Interviewer: The target is the F-box/WD repeat-containing protein 7-like of Corticium candelabrum: MQQCVTSLLFVVVYCCQFDENRVVSGSADATLRIWDTTTGKTKHVLTGHEAEIYCLQYNDVVIASGSADSSVRVWNHQGLCLHELKEHLGIVRCLHLTRTRLVTGGDVRKIIIWDTERGEMCNIIHRNPTSLHQMWVDDTRLITASPDAPGTITIINFW

The starting nanobody is: QVQLQESGGGLVQAGGSLRLSCAASGIISSRSTTAWYRQTPGKQRERIAIITFRGYINYVDSVKGRFTISRDDAKNTMYLQMNSLIPEDTAVYYCNLLEYRDGRVQKFWGRGTQVTVSS

In silico complex, binder last:
């Protein structure tokens, strides 16, 4: 399929994820869309965010999205919003979704770890740099990237 | 604190036009996202038009080609031009502003203005 699924309309797509059966896209129009890879048509339009979708990831159970409206939303694959997570104060630029945890970050020095199923905050990590644009998580560590001058990659070991 | 005031709503016959205005107290910077929403009784508020702070404009399919969102930064005012109105456009219309400052987001909503389209 591709990282860049464009609609037949002039909709700017900021983020996407895909597999053999589906594409999920996040757009400047504040919607996510779930696309059928066979037909190329939209199956669901996910509305609720109030600004651009900067980041998303999905697994077999849920889709997580982060927005310039400072919220994180968790959706099922039928387009129903399961959680609206409103602890961030600025743009949510990046996230990482595991089976049980959702890690979110962005413009205001917070990295928040959520219980994905319950939609509850587990922990807050206060970090420099002040703006996080990318992250990756495994069982032992969190890796973040920031464009702050100088550009920075930070590794946080969980132990 | 920014306050938003909508005006320009009212009763109009099908096929007619209205221009909604949303005046903001204070200056709307280029680092703001502006949108128009509408809501019919018993339904969730629907975003119908947006201008992002990077200048991207989008509309939902039901209003595309008929409605035009704009803003005039000098007048600190956001607009929705509504042409070729149909009874299904009857709703309360809300303006929305997200202001970005020092990495923080401040969110503002207007009180809404009623638009009624008669057949």

Designer: All structures and binding effects here are predicted, not measured.

Interviewer: Numbering each chain sequentially, binder Thr33 grazes target Glu52, Tyr56 rests on target Val12 and Ala28, and Val105 on target Ser70 and Gly90. Are T33A, Y56R and V105G together deleterious to binding?

Designer: Yes, severely, by prediction. No reliable pose emerges. Lost packing may be responsible, but no single edit can be blamed.

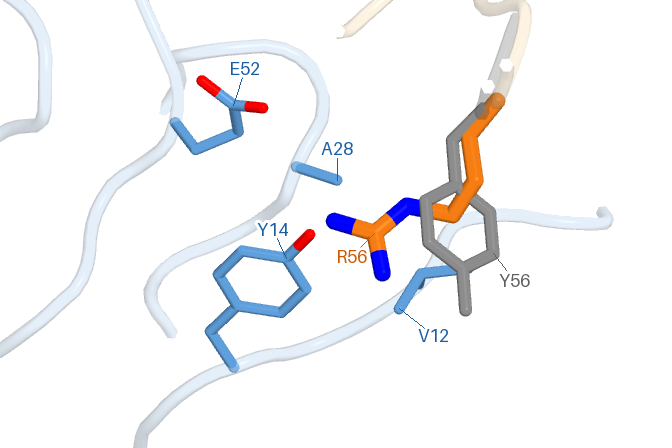
Y56R overlaid on the earlier pose near target Val12 and Ala28, with the old side chain gray, the new orange and target residues blue. Only one of the repeated predictions is pictured each time, with dashes for its possible hydrogen bonds; the text follows the consensus of the predictions, so the two can differ.

Interviewer: Binder Asn58, in CDR2, touches target Asp29. Is binding better after N58M, or not?

Designer: Not better; predicted binding is about unchanged. Methionine also reaches target Ala28, and binder Arg54 hydrogen-bonds to target Tyr54, without evident benefit.

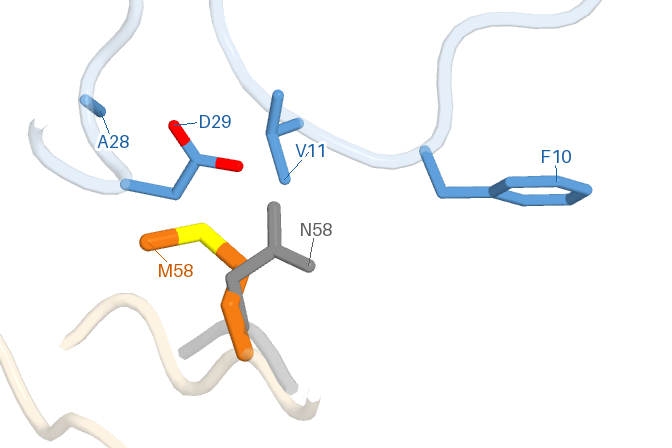
N58M beside target Ala28 and Asp29.

Interviewer: Binder Thr52 hydrogen-bonds to target Glu52, Tyr100 to target Ala68's backbone, and Val105 pairs backbones with target Leu89. Is complex formation favoured or disfavoured by T52N, Y100I and V105L?

Designer: Strongly disfavoured in the prediction, with no dependable pose. Three contact points change together, so their effects are inseparable.

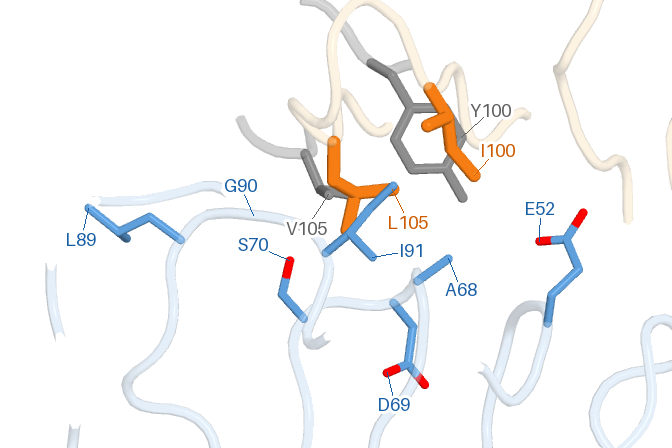
V105L and Y100I near target Ala68, Ser70 and Ile91.

Interviewer: Binder Lys107, in CDR3, forms a salt bridge with target Glu50 and hydrogen-bonds to target Asp69's backbone. Is K107T deleterious?

Designer: Yes, predicted binding is far worse, and the pose uncertain. Short, neutral threonine probably cannot replace a long, positive side chain at this acidic patch.

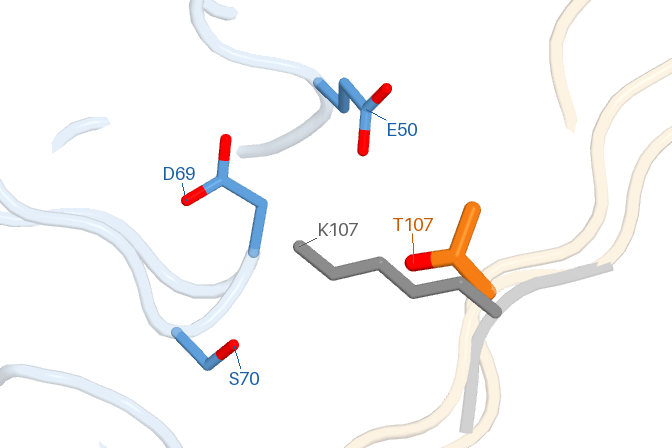
K107T overlaid on the earlier pose, near target Glu50 and Asp69.

Interviewer: Binder Leu98 lies against those same target residues. Is binding better after L98S?

Designer: No, it's predicted to be worse, with no trustworthy placement. Serine is probably too small to supply leucine's packing.

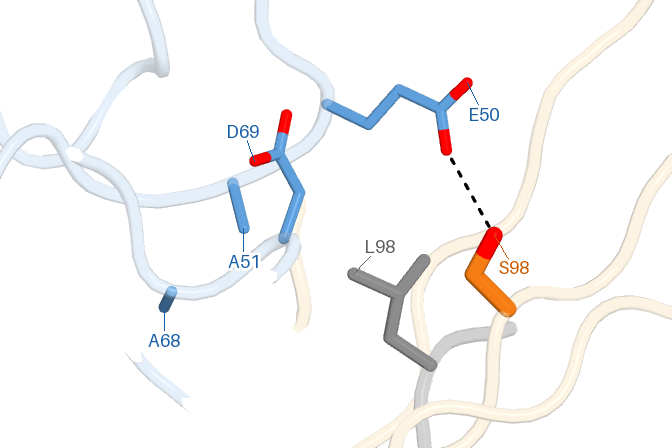
L98S beside target Glu50 and Asp69.

Interviewer: Back to binder Thr33 by target Glu52, Tyr56 on target Val12 and Ala28, and Asn58 on target Asp29. Do T33E, Y56I and N58Y favour the complex?

Designer: They heavily disfavour the modelled complex, leaving its pose unresolved. Glutamate might repel target Glu52, though that edit isn't isolated.

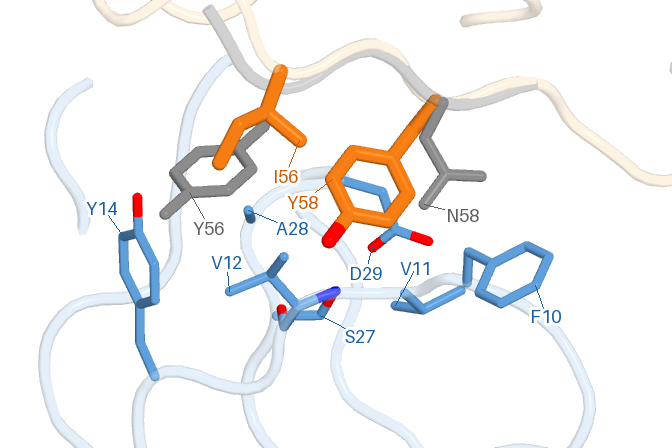
N58Y and Y56I overlaid on the earlier pose, near target Val12 and Asp29.

Interviewer: Binder Phe53 brushes target Glu52 and Tyr54, Gly103 skims the target's Leu89 and Asp107 loops, and Lys107 pairs with target Glu50. Are F53Y, G103D and K107V deleterious?

Designer: Yes, the computed loss is large, and no convincing pose remains. Given K107T, removing the lysine could be enough.

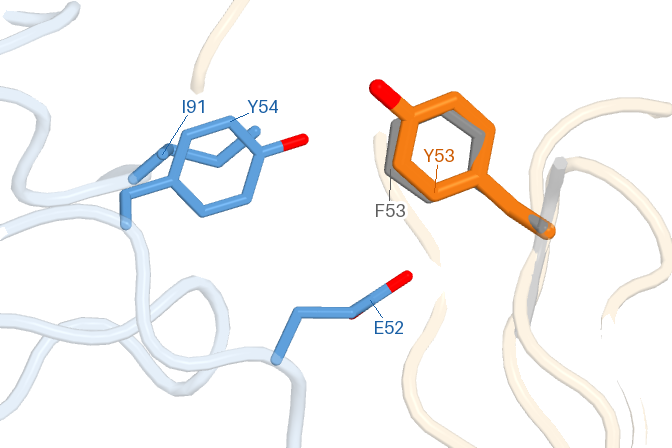
F53Y overlaid on the earlier pose, near target Glu52 and Tyr54.

Interviewer: With binder Gly103 only skimming those loops, is binding better after G103Q alone?

Designer: Better, yes, by prediction, and this variant replaces the start as the template. Glutamine hydrogen-bonds to target Thr130, so its polar reach plausibly helps. Elsewhere, binder Ile50 gains packing against target Glu50, while binder Tyr100 loses its contacts with target Ala68.

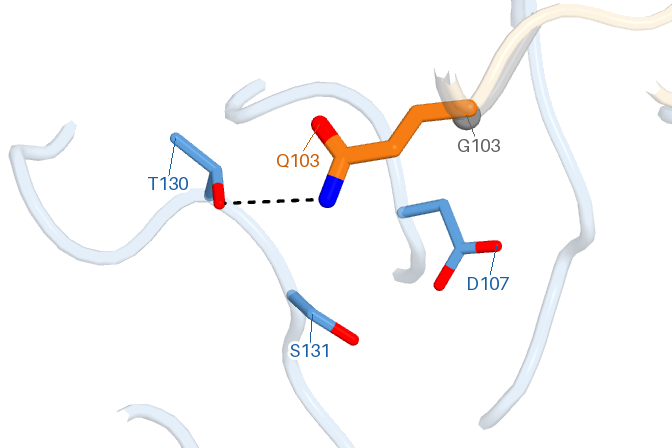
G103Q near target Asp107, Thr130 and Ser131.

Interviewer: Binder Val105 now sits against target Asp69, Ser70 and Gly90. Is complex formation favoured or disfavoured by V105S?

Designer: Neither; predicted formation is essentially unaffected, so valine stays. Serine keeps the backbone pairing and hydrogen-bonds to target Ser70 and target Ala68's backbone, perhaps offsetting lost packing.

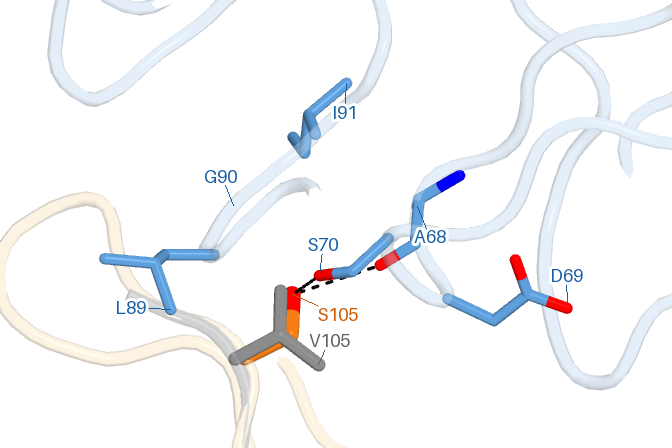
V105S among target Ala68, Ser70 and Leu89.

Interviewer: Binder Arg104 leans on target Val108. Is R104Y deleterious?

Designer: Yes, deleterious in the prediction. Tyrosine touches target Leu89 and Val108, but binder Tyr37 and Ile50 lose contacts with target Glu50. Those losses, or the missing positive charge, may outweigh the gains.

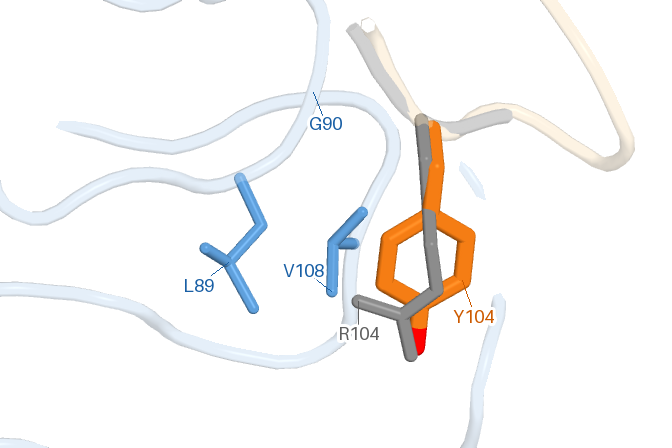
R104Y beside target Leu89 and Val108.

Interviewer: At that same contact with target Val108, is binding better after R104D?

Designer: No, it's expected to be far worse, without a credible pose. Aspartate shortens the side chain and reverses its charge, probably unwelcome near target Asp107.

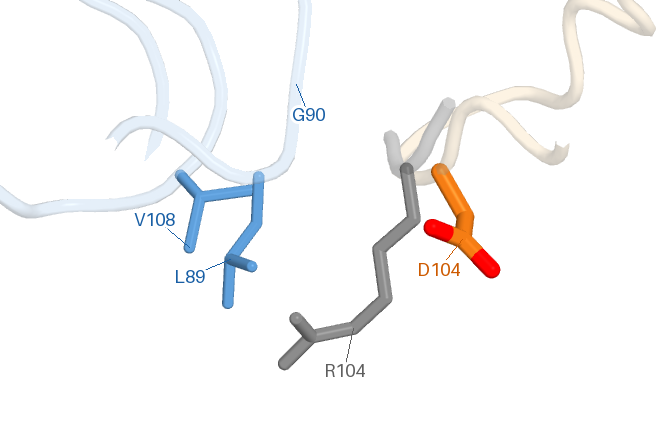
R104D overlaid on the earlier pose, near target Leu89 and Val108.

Interviewer: Binder Arg54 rests against target Tyr14 and hydrogen-bonds to it. Does R54V favour or disfavour the complex?

Designer: Neither, as modelled, so arginine stays. Valine contacts target Glu52 and bonds to it through its own backbone, possibly an even trade.

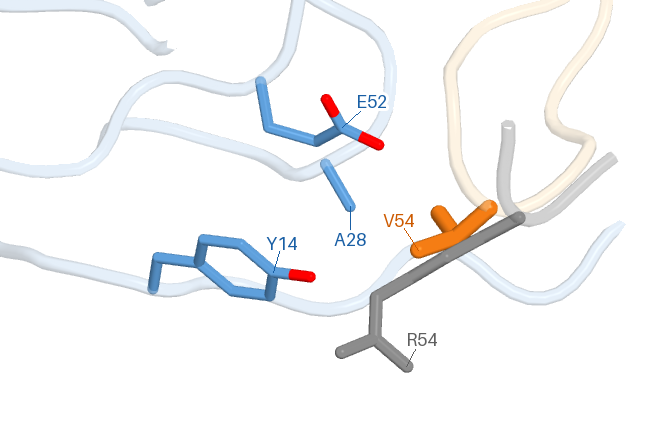
R54V near target Tyr14 and Glu52.

Interviewer: Is V105Y deleterious, where the binder's valine meets target Asp69, Ser70 and Gly90?

Designer: Yes, predicted binding falls sharply, and the placement is uncertain. Since serine is tolerated, the ring is probably too bulky where the two backbones pair.

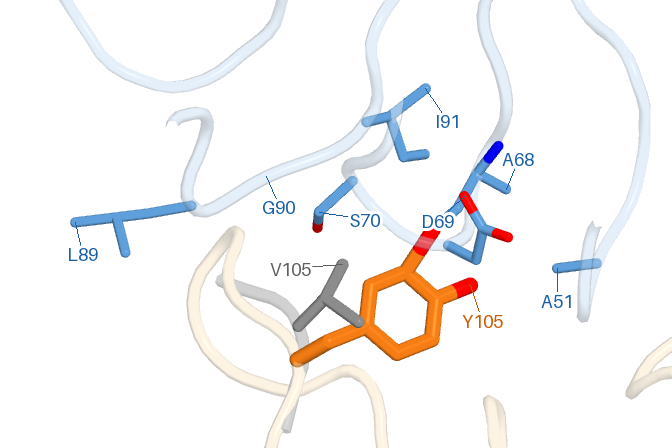
V105Y among target Asp69, Ser70 and Gly90.

Interviewer: Binder Ser32 has no stable contact, Tyr56 covers target Val11, Val12, Ala28 and Asp29, and Asn58 bonds to target Asp29's backbone. Is binding better after S32R, Y56S and N58Y?

Designer: Better, yes, as computed; all three enter the template. The pose shifts, and binder Tyr58 covers target Val11, Ala28 and Asp29, while Arg32 and Ser56 make no lasting contact. One ring may take over from the other, but no edit earns individual credit.

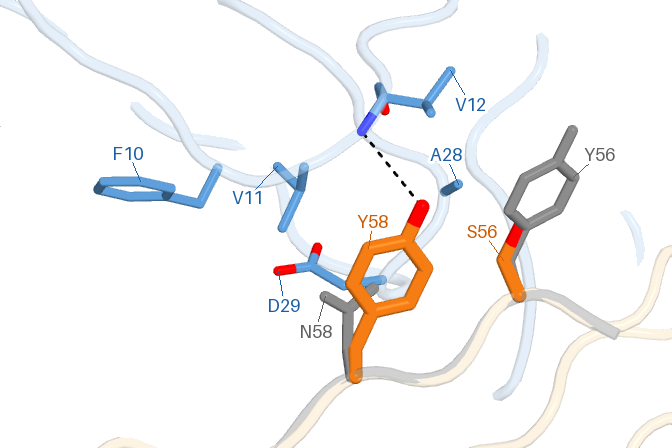
N58Y and Y56S near target Val11, Ala28 and Asp29, with the old binder overlaid on the new pose.

Interviewer: With binder Tyr58 on that patch, is complex formation favoured by Y58F?

Designer: The prediction hardly moves, so tyrosine stays. Phenylalanine still touches target Ala28 and Asp29, suggesting the hydroxyl is dispensable.

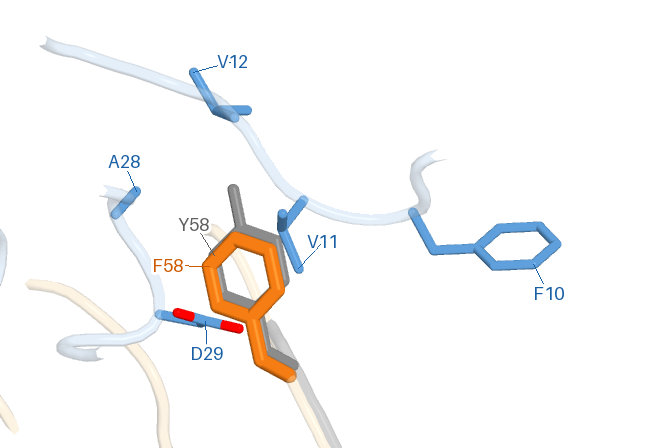
Y58F beside target Ala28 and Asp29.

Interviewer: Binder Tyr100 again bonds to target Ala68's backbone, and lies against target Ala68 and Ile91. Is Y100L deleterious?

Designer: No, it is predicted to be advantageous, and joins the template. Leucine only grazes target Ile91, but binder Tyr37 and Ile50 regain target Glu50, and binder Arg47 switches its backbone partner from target Asp29 to His49. A smaller side chain may let the binder settle differently.

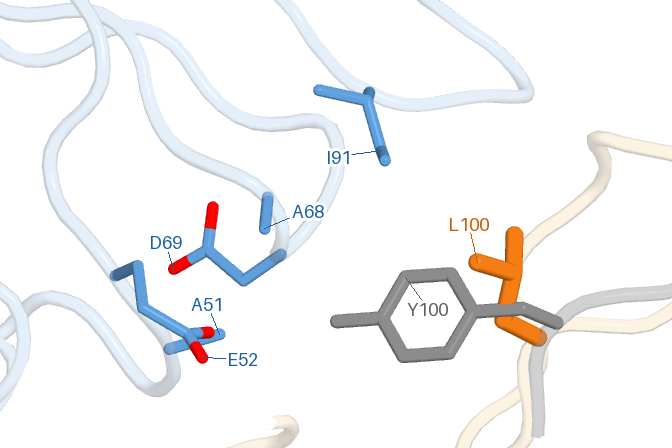
Y100L near target Ala68 and Ile91.

Interviewer: Binder Tyr58 now touches target Asp29, Thr31, Val45 and Thr47. Is binding better after Y58W?

Designer: Not better; about unchanged by prediction, so the template stands. Tryptophan keeps all those contacts except Val45, and its extra size apparently adds nothing.

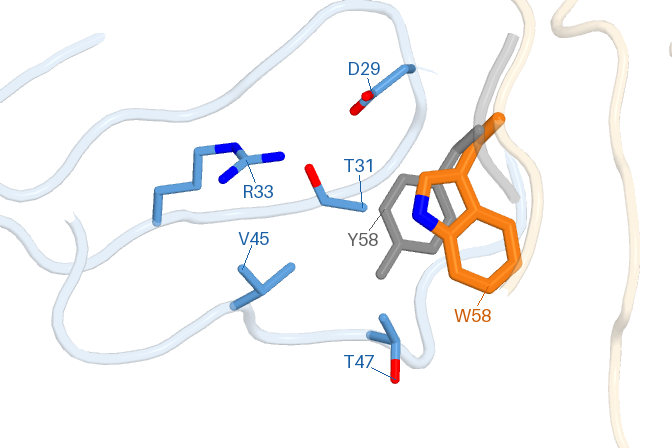
Y58W near target Asp29, Thr31 and Thr47.

Interviewer: Binder Thr33 brushes target Glu50 and Ala51, Ser56 now rests on target Ala28 and Asp29, and Ile57 grazes target Asp29. Do T33A, S56I and I57S favour or disfavour the complex?

Designer: They disfavour it in the prediction. None of the new residues holds a contact, and binder Thr52 loses its hydrogen bond to target Glu52. That may explain the decline, though not which edit causes it.

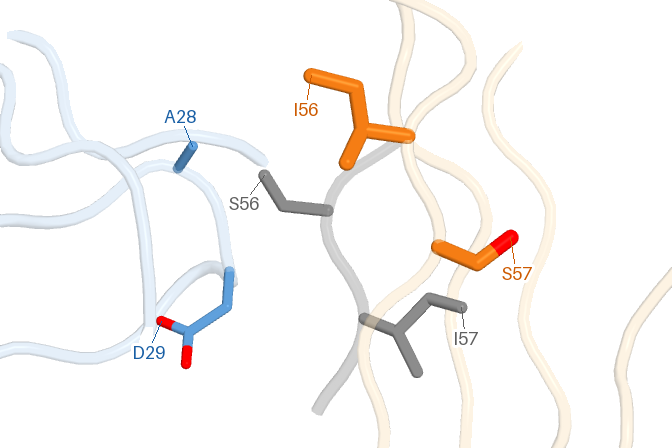
S56I and I57S near target Ala28 and Asp29.

Interviewer: Which design comes out best overall?

Designer: The template carrying S32R, Y56S, N58Y, Y100L and G103Q, predicted to bind far better than the start, with a confidently modelled interface: QVQLQESGGGLVQAGGSLRLSCAASGIISSRRTTAWYRQTPGKQRERIAIITFRGSIYYVDSVKGRFTISRDDAKNTMYLQMNSLIPEDTAVYYCNLLELRDQRVQKFWGRGTQVTVSS

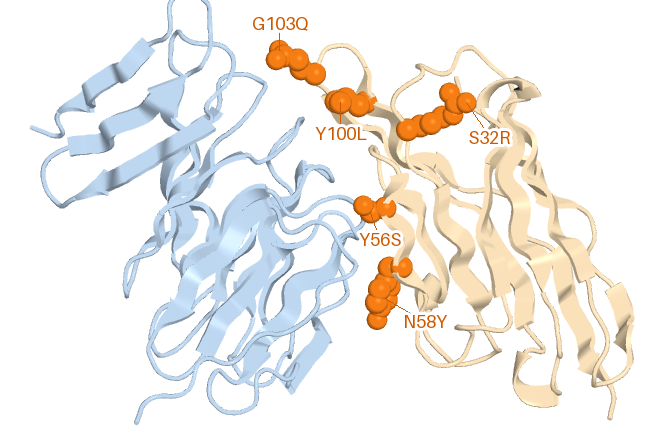
The final complex, with the target pale blue, the binder pale orange and side chains that differ from the start as orange spheres.

Interviewer: What does this target want from a binder?

Designer: The predictions favour engaging its acidic loops. Target Glu50 takes a positive charge from binder Lys107, a hydrogen bond from framework Tyr37, and hydrophobic packing from binder Ile50 and Leu98. Target Glu52 takes hydrogen bonds from binder Thr52 and the neighbouring CDR2 backbone.

Elsewhere on the binder, they favour polar glutamine at 103, arginine at 104, something compact at 105, and leucine over tyrosine at 100. With serine at 56, tyrosine, phenylalanine and tryptophan serve similarly at 58. They argue against removing Lys107, shrinking Leu98 to serine, putting an acid or tyrosine at 104, or crowding 105 with a ring.